# Substitutions in a nanobody against an *Enterococcus cecorum* protein

The target is a helix-turn-helix domain-containing protein from *Enterococcus cecorum*.

Target sequence: MIIDTEKIEKLLADETISAYEIESKSGVNRTILTKLRRGEAYLDNMTLKNLKKLMEYIEREKNTSGINI

Starting nanobody, numbered sequentially along the chain: QVQLQESGGGLVQAGESLRLSCAASGGTSIRGDMGWFRQAPGKEREFVASIRLSNGSTYAMDFVKGRFTISRDNSKNTLYLQMNSLKPEDTAVYYCAARLLPRKDPYSDDRNYWGQGTQVTVSS

Computed backbone of the complex, before any changes:
């Protein structure tokens, strides 16, 4: 699996997609997502496990539409 | 999508000042940082200075400390670089850059968006 931080950054910067939706479909805790969006946490501190979950979500949503990447 | 447009470059004499501006547009929120890089002919692009947008902290390379000041307007859509006491070695194309989300290393060139650059030429 390739972790594409640019795609993750574009996902998290897209305010049309709620942190709640990302949590429900990816399993990444929405508190972490909200802190990233507020500038209260760094993407560099995200675990590889959570980065993989976000990548899997991005790939699934690309196939069913709903994420612009 | 973010567009960055630099302005304010030009030809000046050593010891003079210039102020560079970078206007950001495009509707996507920039939540990480905005900053300036420069590239002189035959050299690699190098970090100059940046502002972390969450808290206003500034970072600058030692070669410009005391001479260059980075700032932004209250609307947060325009970034400035005040360049004082310019030297011929400051001659370069200056690029504005932005990160969408905060990152720990303020000095790296892993920015999401880049402007087209503005030429600064300092003659002796």
């Amino acid at each position: 699996m390739i972790i594409d931080t640019e795609k993750i950054e574009k996902l998290l910067a897209d305010e049309t997609i709620s942190a709640y939706e990302i949590e429900s479909k990816s399993g990444v805790n929405r508190t972490i997502l909200t802190k990233l969006r507020r500038g209260e946490a760094y993407l560099d501190n995200m675990t590889l496990k959570n980065l993989k979950k976000l990548m899997e979500y991005i790939e699934r949503e690309k196939n069913t539409s709903g994420i612009n990447i | 999508q973010v567009q960055l447009q630099e302005s304010g470059g030009g030809l000046v004499q050593a010891g003079e000042s210039l102020r560079l501006s970078c206007a950001a547009s495009g509707g996507t929120s920039i939540r990480g940082d905005m900053g300036w890089f420069r590239q002189a002919p035959g050299k690699e692009r190098e970090f100059v200075a940046s502002i972390r947008l969450s808290n206003g902290s500034t970072y600058a390379m030692d070669f410009v400390k005391g001479r260059f000041t980075i700032s932004r307007d209250n609307s947060k859509n325009t970034l400035y670089l005040q360049m004082n006491s310019l030297k011929p070695e400051d001659t370069a194309v200056y690029y504005c850059a932005a990160r969408l989300l905060p990152r720990k290393d303020p000095y790296s060139d892993d920015r999401n968006y880049w402007g087209q650059g503005t030429q600064v030429t300092v003659s002796s």

All structures and binding outcomes here come from prediction, not measurement.

## The CDR3 loop

What happens when the binder receives L101A and R103K? The mutant scores far below its parent, the starting design, and cannot be placed reliably on the target. In the parent, L101 rests against target E9 and L12, while R103 forms salt bridges with target E9 and D44. Alanine offers less nonpolar surface and lysine a shorter reach, so either could be responsible.

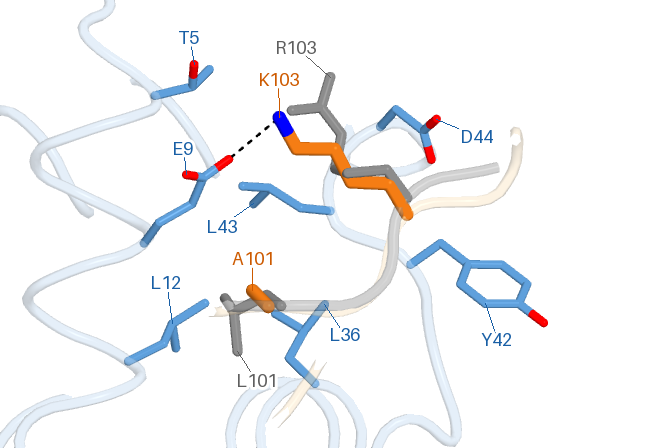
L101A and R103K near target E9, L12 and D44, with old side chains gray, new ones orange and target residues blue, as in all close-ups. Here and below, any dashes link polar atoms that lie close in one sampled model; the discussion ignores those that don't recur across predictions.

How does the binder fare with L101Y and K104H? Computed binding goes down sharply, and no dependable pose emerges. Tyrosine may be too bulky for the leucine's place. Histidine, shorter and mostly uncharged, replaces a lysine that lies against target Y42 and D44 and makes a backbone hydrogen bond to D44.

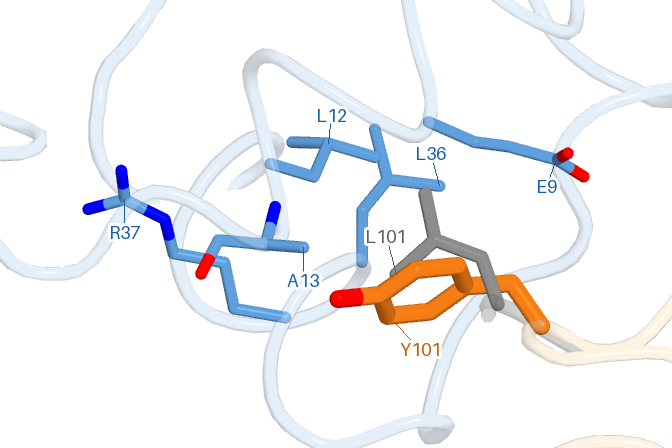
L101Y near target E9, L12 and A13.

And with L101D and K104T? This pair is predicted to be strongly deleterious, leaving the binding mode uncertain. Aspartate would bring negative charge next to target E9, while threonine removes positive charge near target D44. Both plausibly suit this acidic surface poorly.

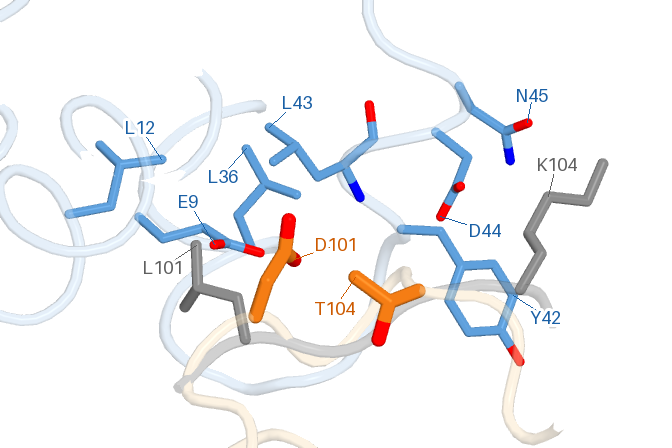
L101D and K104T near target E9, L12 and D44, with the mutant laid onto the parent's pose.

What do L101R and R103V do? The modelled interface deteriorates badly, with no trustworthy pose. The loop still has an arginine, but it would now face the nonpolar L12 of the target, and valine at 103 cannot form salt bridges.

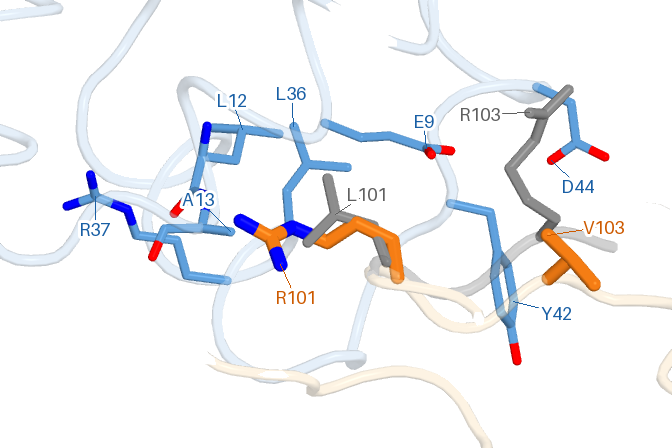
L101R and R103V near target E9, L12 and D44.

What about L100Y with K104L? The mutant scores below the parent. Binder L100 touches target K10 and A13, whereas tyrosine keeps only A13. Leucine at 104 preserves the lysine's packing and backbone hydrogen bond, though not its charge. Binder R31 also gives up packing against target E15 and picks up R38, so the cost could have several sources.

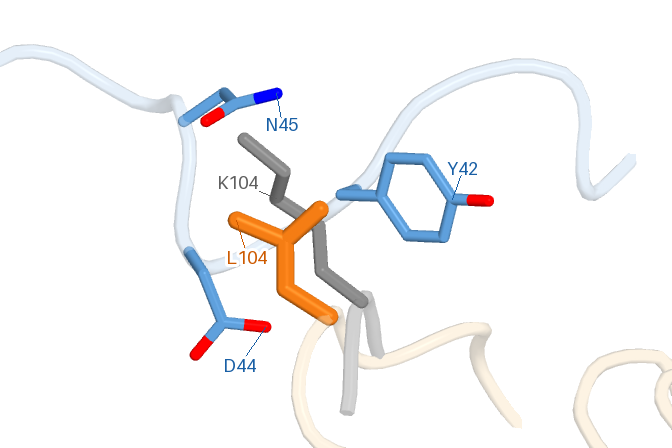
K104L near target Y42, D44 and N45.

## CDR2

How does the binder respond to R52V and S54Q? Computed binding goes down. Glutamine at 54 reaches further than serine, settling against target G39 and hydrogen-bonding to the backbone of R38. Valine, however, loses the contact that R52 makes with target Y42, which may outweigh that gain.

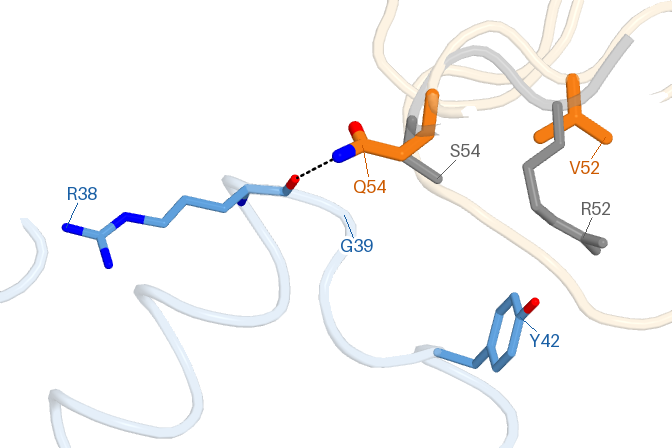
R52V and S54Q near target R38, G39 and Y42.

## CDR3 positions 99 to 104

What comes of combining R103K with K104Y? The pair is predicted to be deleterious, and the mutant's placement is unreliable. Lysine lacks the broad hydrogen-bonding group that arginine presents to target E9 and D44, and tyrosine removes a neighboring positive charge. Their effects cannot be separated.

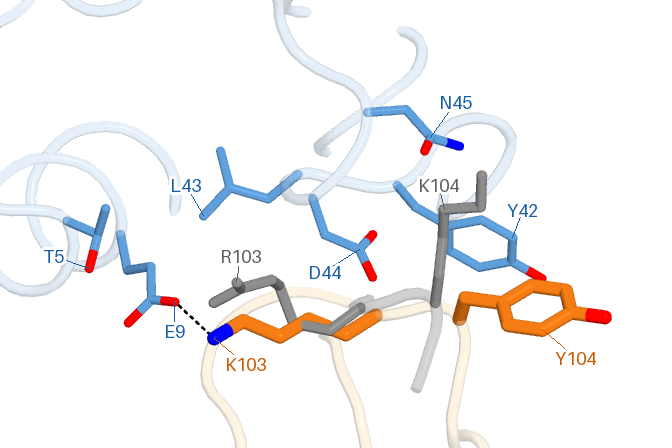
R103K and K104Y near target E9, Y42 and D44.

Do P102A and K104R change the picture? The modelled interface improves, and this mutant becomes the parent. Alanine still touches target Y42, although the proline's contact with G39 and backbone hydrogen bond with L43 disappear. Arginine at 104 stops packing against target D44 but retains the Y42 contact and the backbone bond to D44, and adds a hydrogen bond to N45. That bond may help, as may a less constrained backbone at 102.

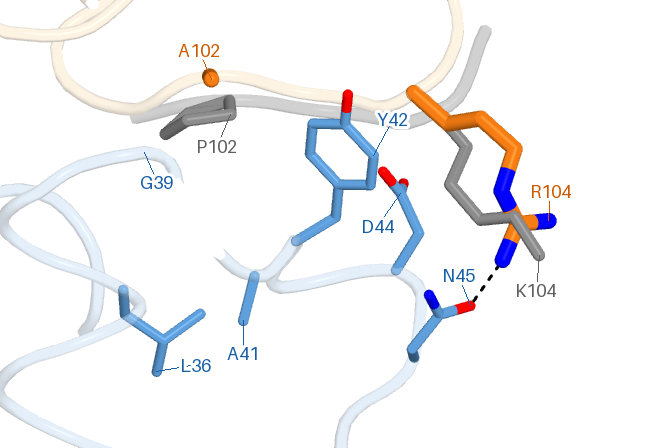
P102A and K104R near target G39, Y42, D44 and N45.

What follows from adding R99T and R104P? Computed binding goes up, and both substitutions pass into the next parent. Threonine abandons the salt bridge between binder R99 and target E9. Proline packs against target Y42 and D44 without the arginine's hydrogen bonds, and binder R103 loses its hold on D44. Meanwhile, R31 in CDR1 gains hydrogen bonds to the backbone of target L12 and A13. Proline may stiffen the loop in a useful shape, but the contacts alone do not explain the result.

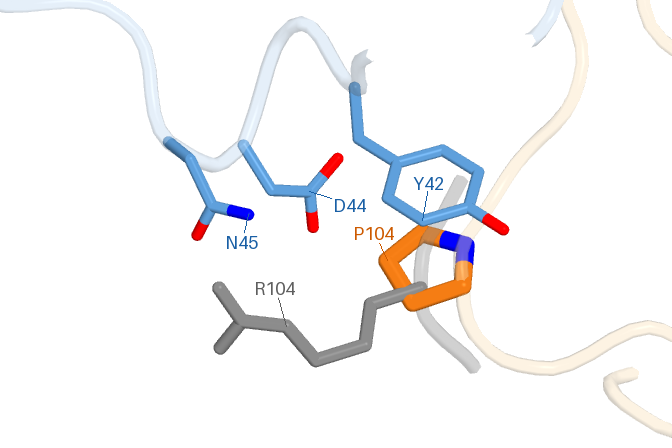
R104P near target Y42, D44 and N45.

How does this parent take L101I and A102F? The mutant scores far below it. Isoleucine keeps target E9 and L12 and adds A13, while phenylalanine spreads across R38, G39 and Y42. CDR1 shifts too: S29 loses target E15, and R31 trades its bond to the A13 backbone for bonds to E15 and the R37 backbone. The new side chains may push the binder into a less favorable seat despite their extra packing.

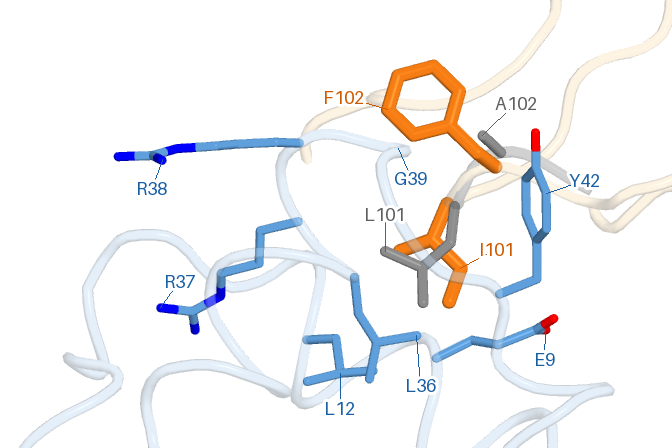
L101I and A102F near target E9, L12, R38, G39 and Y42.

What is the effect of L101R and P104W? The modelled interface deteriorates severely, and no convincing pose remains. Arginine would again put charge beside target L12, while tryptophan replaces the compact proline at Y42 and D44 with a much larger ring system.

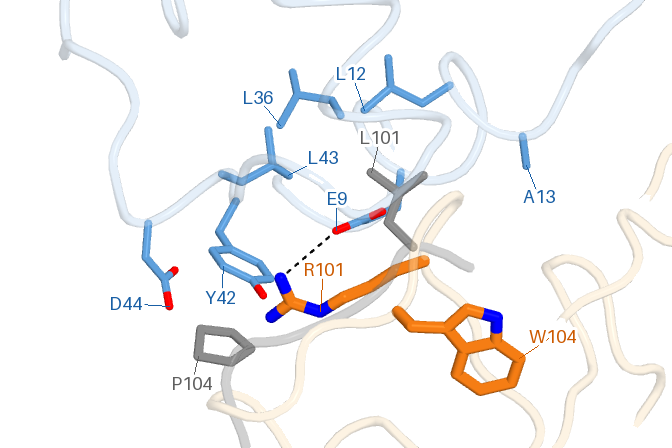
L101R and P104W near target L12, Y42 and D44.

And L100H with P104I? Computed binding falls steeply, with the complex left poorly defined. In this parent, L100 lies across target E9, K10 and A13, a helical surface that polar histidine may cover less well. Isoleucine keeps 104 nonpolar but releases proline's restraint on the backbone.

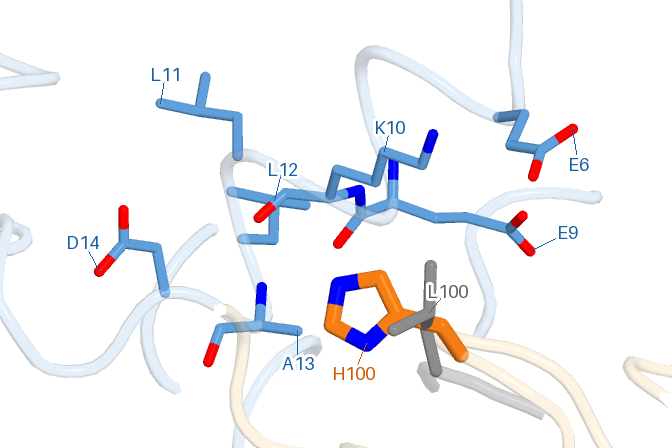
L100H near target E9, K10 and A13, with the mutant laid onto the parent's pose.

## Around the center of CDR3

Where do R52L and N112S leave the binder? They are predicted to be deleterious. Serine at the end of CDR3 preserves the asparagine's hydrogen bond to target E9. Leucine in CDR2 cannot reproduce the hydrogen bond that R52 now makes to target Y42, and finds no lasting contact. As with valine earlier, losing Y42 is the likelier cause.

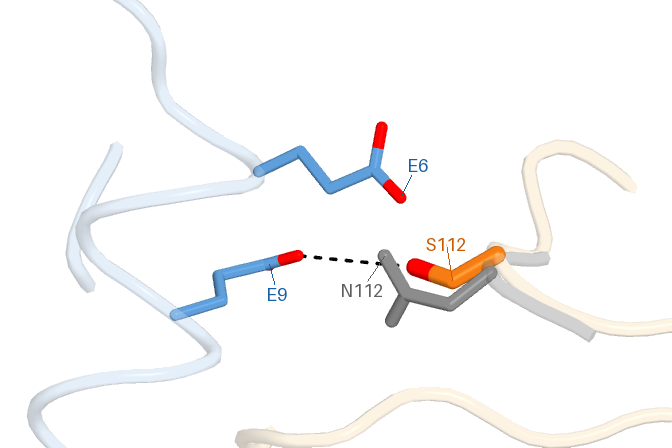
N112S near target E6 and E9.

What happens with R31L and A102N? The mutant scores far below the parent and has no reliable pose. Although binder R31 sits near the like-charged R37 of the target, it hydrogen-bonds to the L12 and A13 backbone, which a leucine side chain cannot do. Asparagine also places a larger, polar group against target Y42.

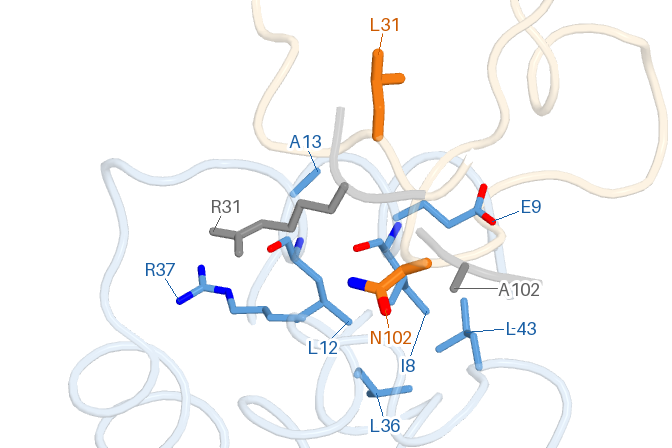
R31L and A102N near target L12, A13 and R37, with the mutant laid onto the parent's pose.

## The CDR3 residues facing target E9

How do L101M and R103G perform? They are predicted to be highly deleterious, and the pose becomes uncertain. Methionine is nonpolar but more flexible than leucine, and may fit less snugly against target E9 and L12. Glycine removes the side chain that pairs with E9 and probably loosens the loop.

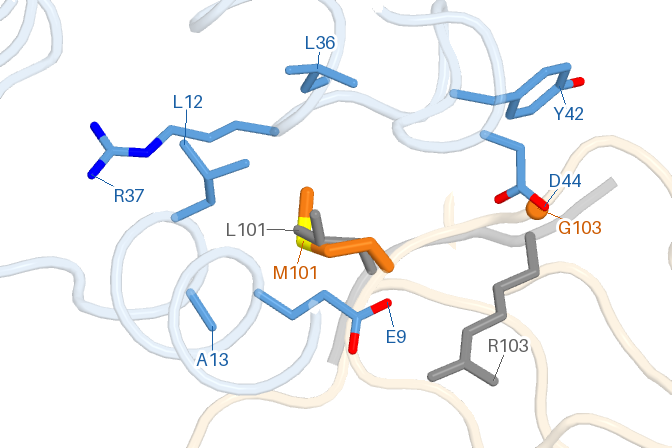
L101M and R103G near target E9, L12 and D44.

What about L101I together with R103K? Computed binding goes down sharply. Isoleucine still meets target E9 and L12 and adds L43, and lysine keeps the salt bridge with E9. The contacts do not explain the drop, though exact side-chain shape may matter.

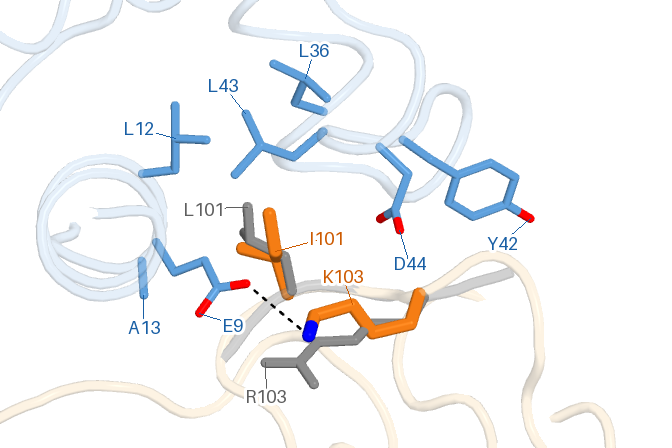
L101I and R103K near target E9, L12 and L43.

## What the target wants

The best design carries R99T, P102A and K104P, the last reached by way of arginine. It scores far above the start, although its predicted interface is only moderately confident.

Final sequence: QVQLQESGGGLVQAGESLRLSCAASGGTSIRGDMGWFRQAPGKEREFVASIRLSNGSTYAMDFVKGRFTISRDNSKNTLYLQMNSLKPEDTAVYYCAATLLARPDPYSDDRNYWGQGTQVTVSS

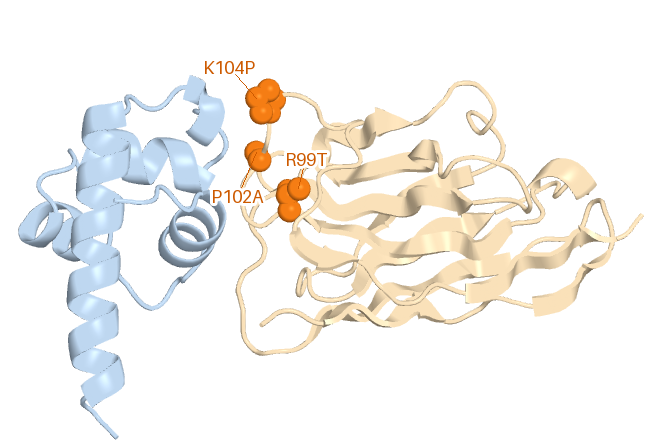
The final complex, with the target pale blue, the binder pale orange and side chains that differ from the start as orange spheres.

The predictions favor a binder that covers the target's helix from E9 to A13 with leucines at 100 and 101, and meets E9 with an arginine at 103 and a hydrogen-bonding residue at 112. Every mutant that alters L101 scores far below its parent, and even lysine at 103 appears only in mutants that score lower. Because substitutions always come in pairs, these preferences remain inferences.

At target Y42 and D44, the favored combination is a small alanine at 102 and proline at 104, with R52 reaching Y42 from CDR2. In CDR1, it is arginine at 31, bonding to the backbone of target L12 and A13, and serine at 29, bonding to E15. Salt bridges from R99 to E9 and from R103 to D44 appear dispensable.

The predictions argue against charge or altered shape at 101, aromatic side chains at 100, 102 or 104, and nonpolar replacements for R31 or R52. Extra contacts alone are no guarantee of better computed binding.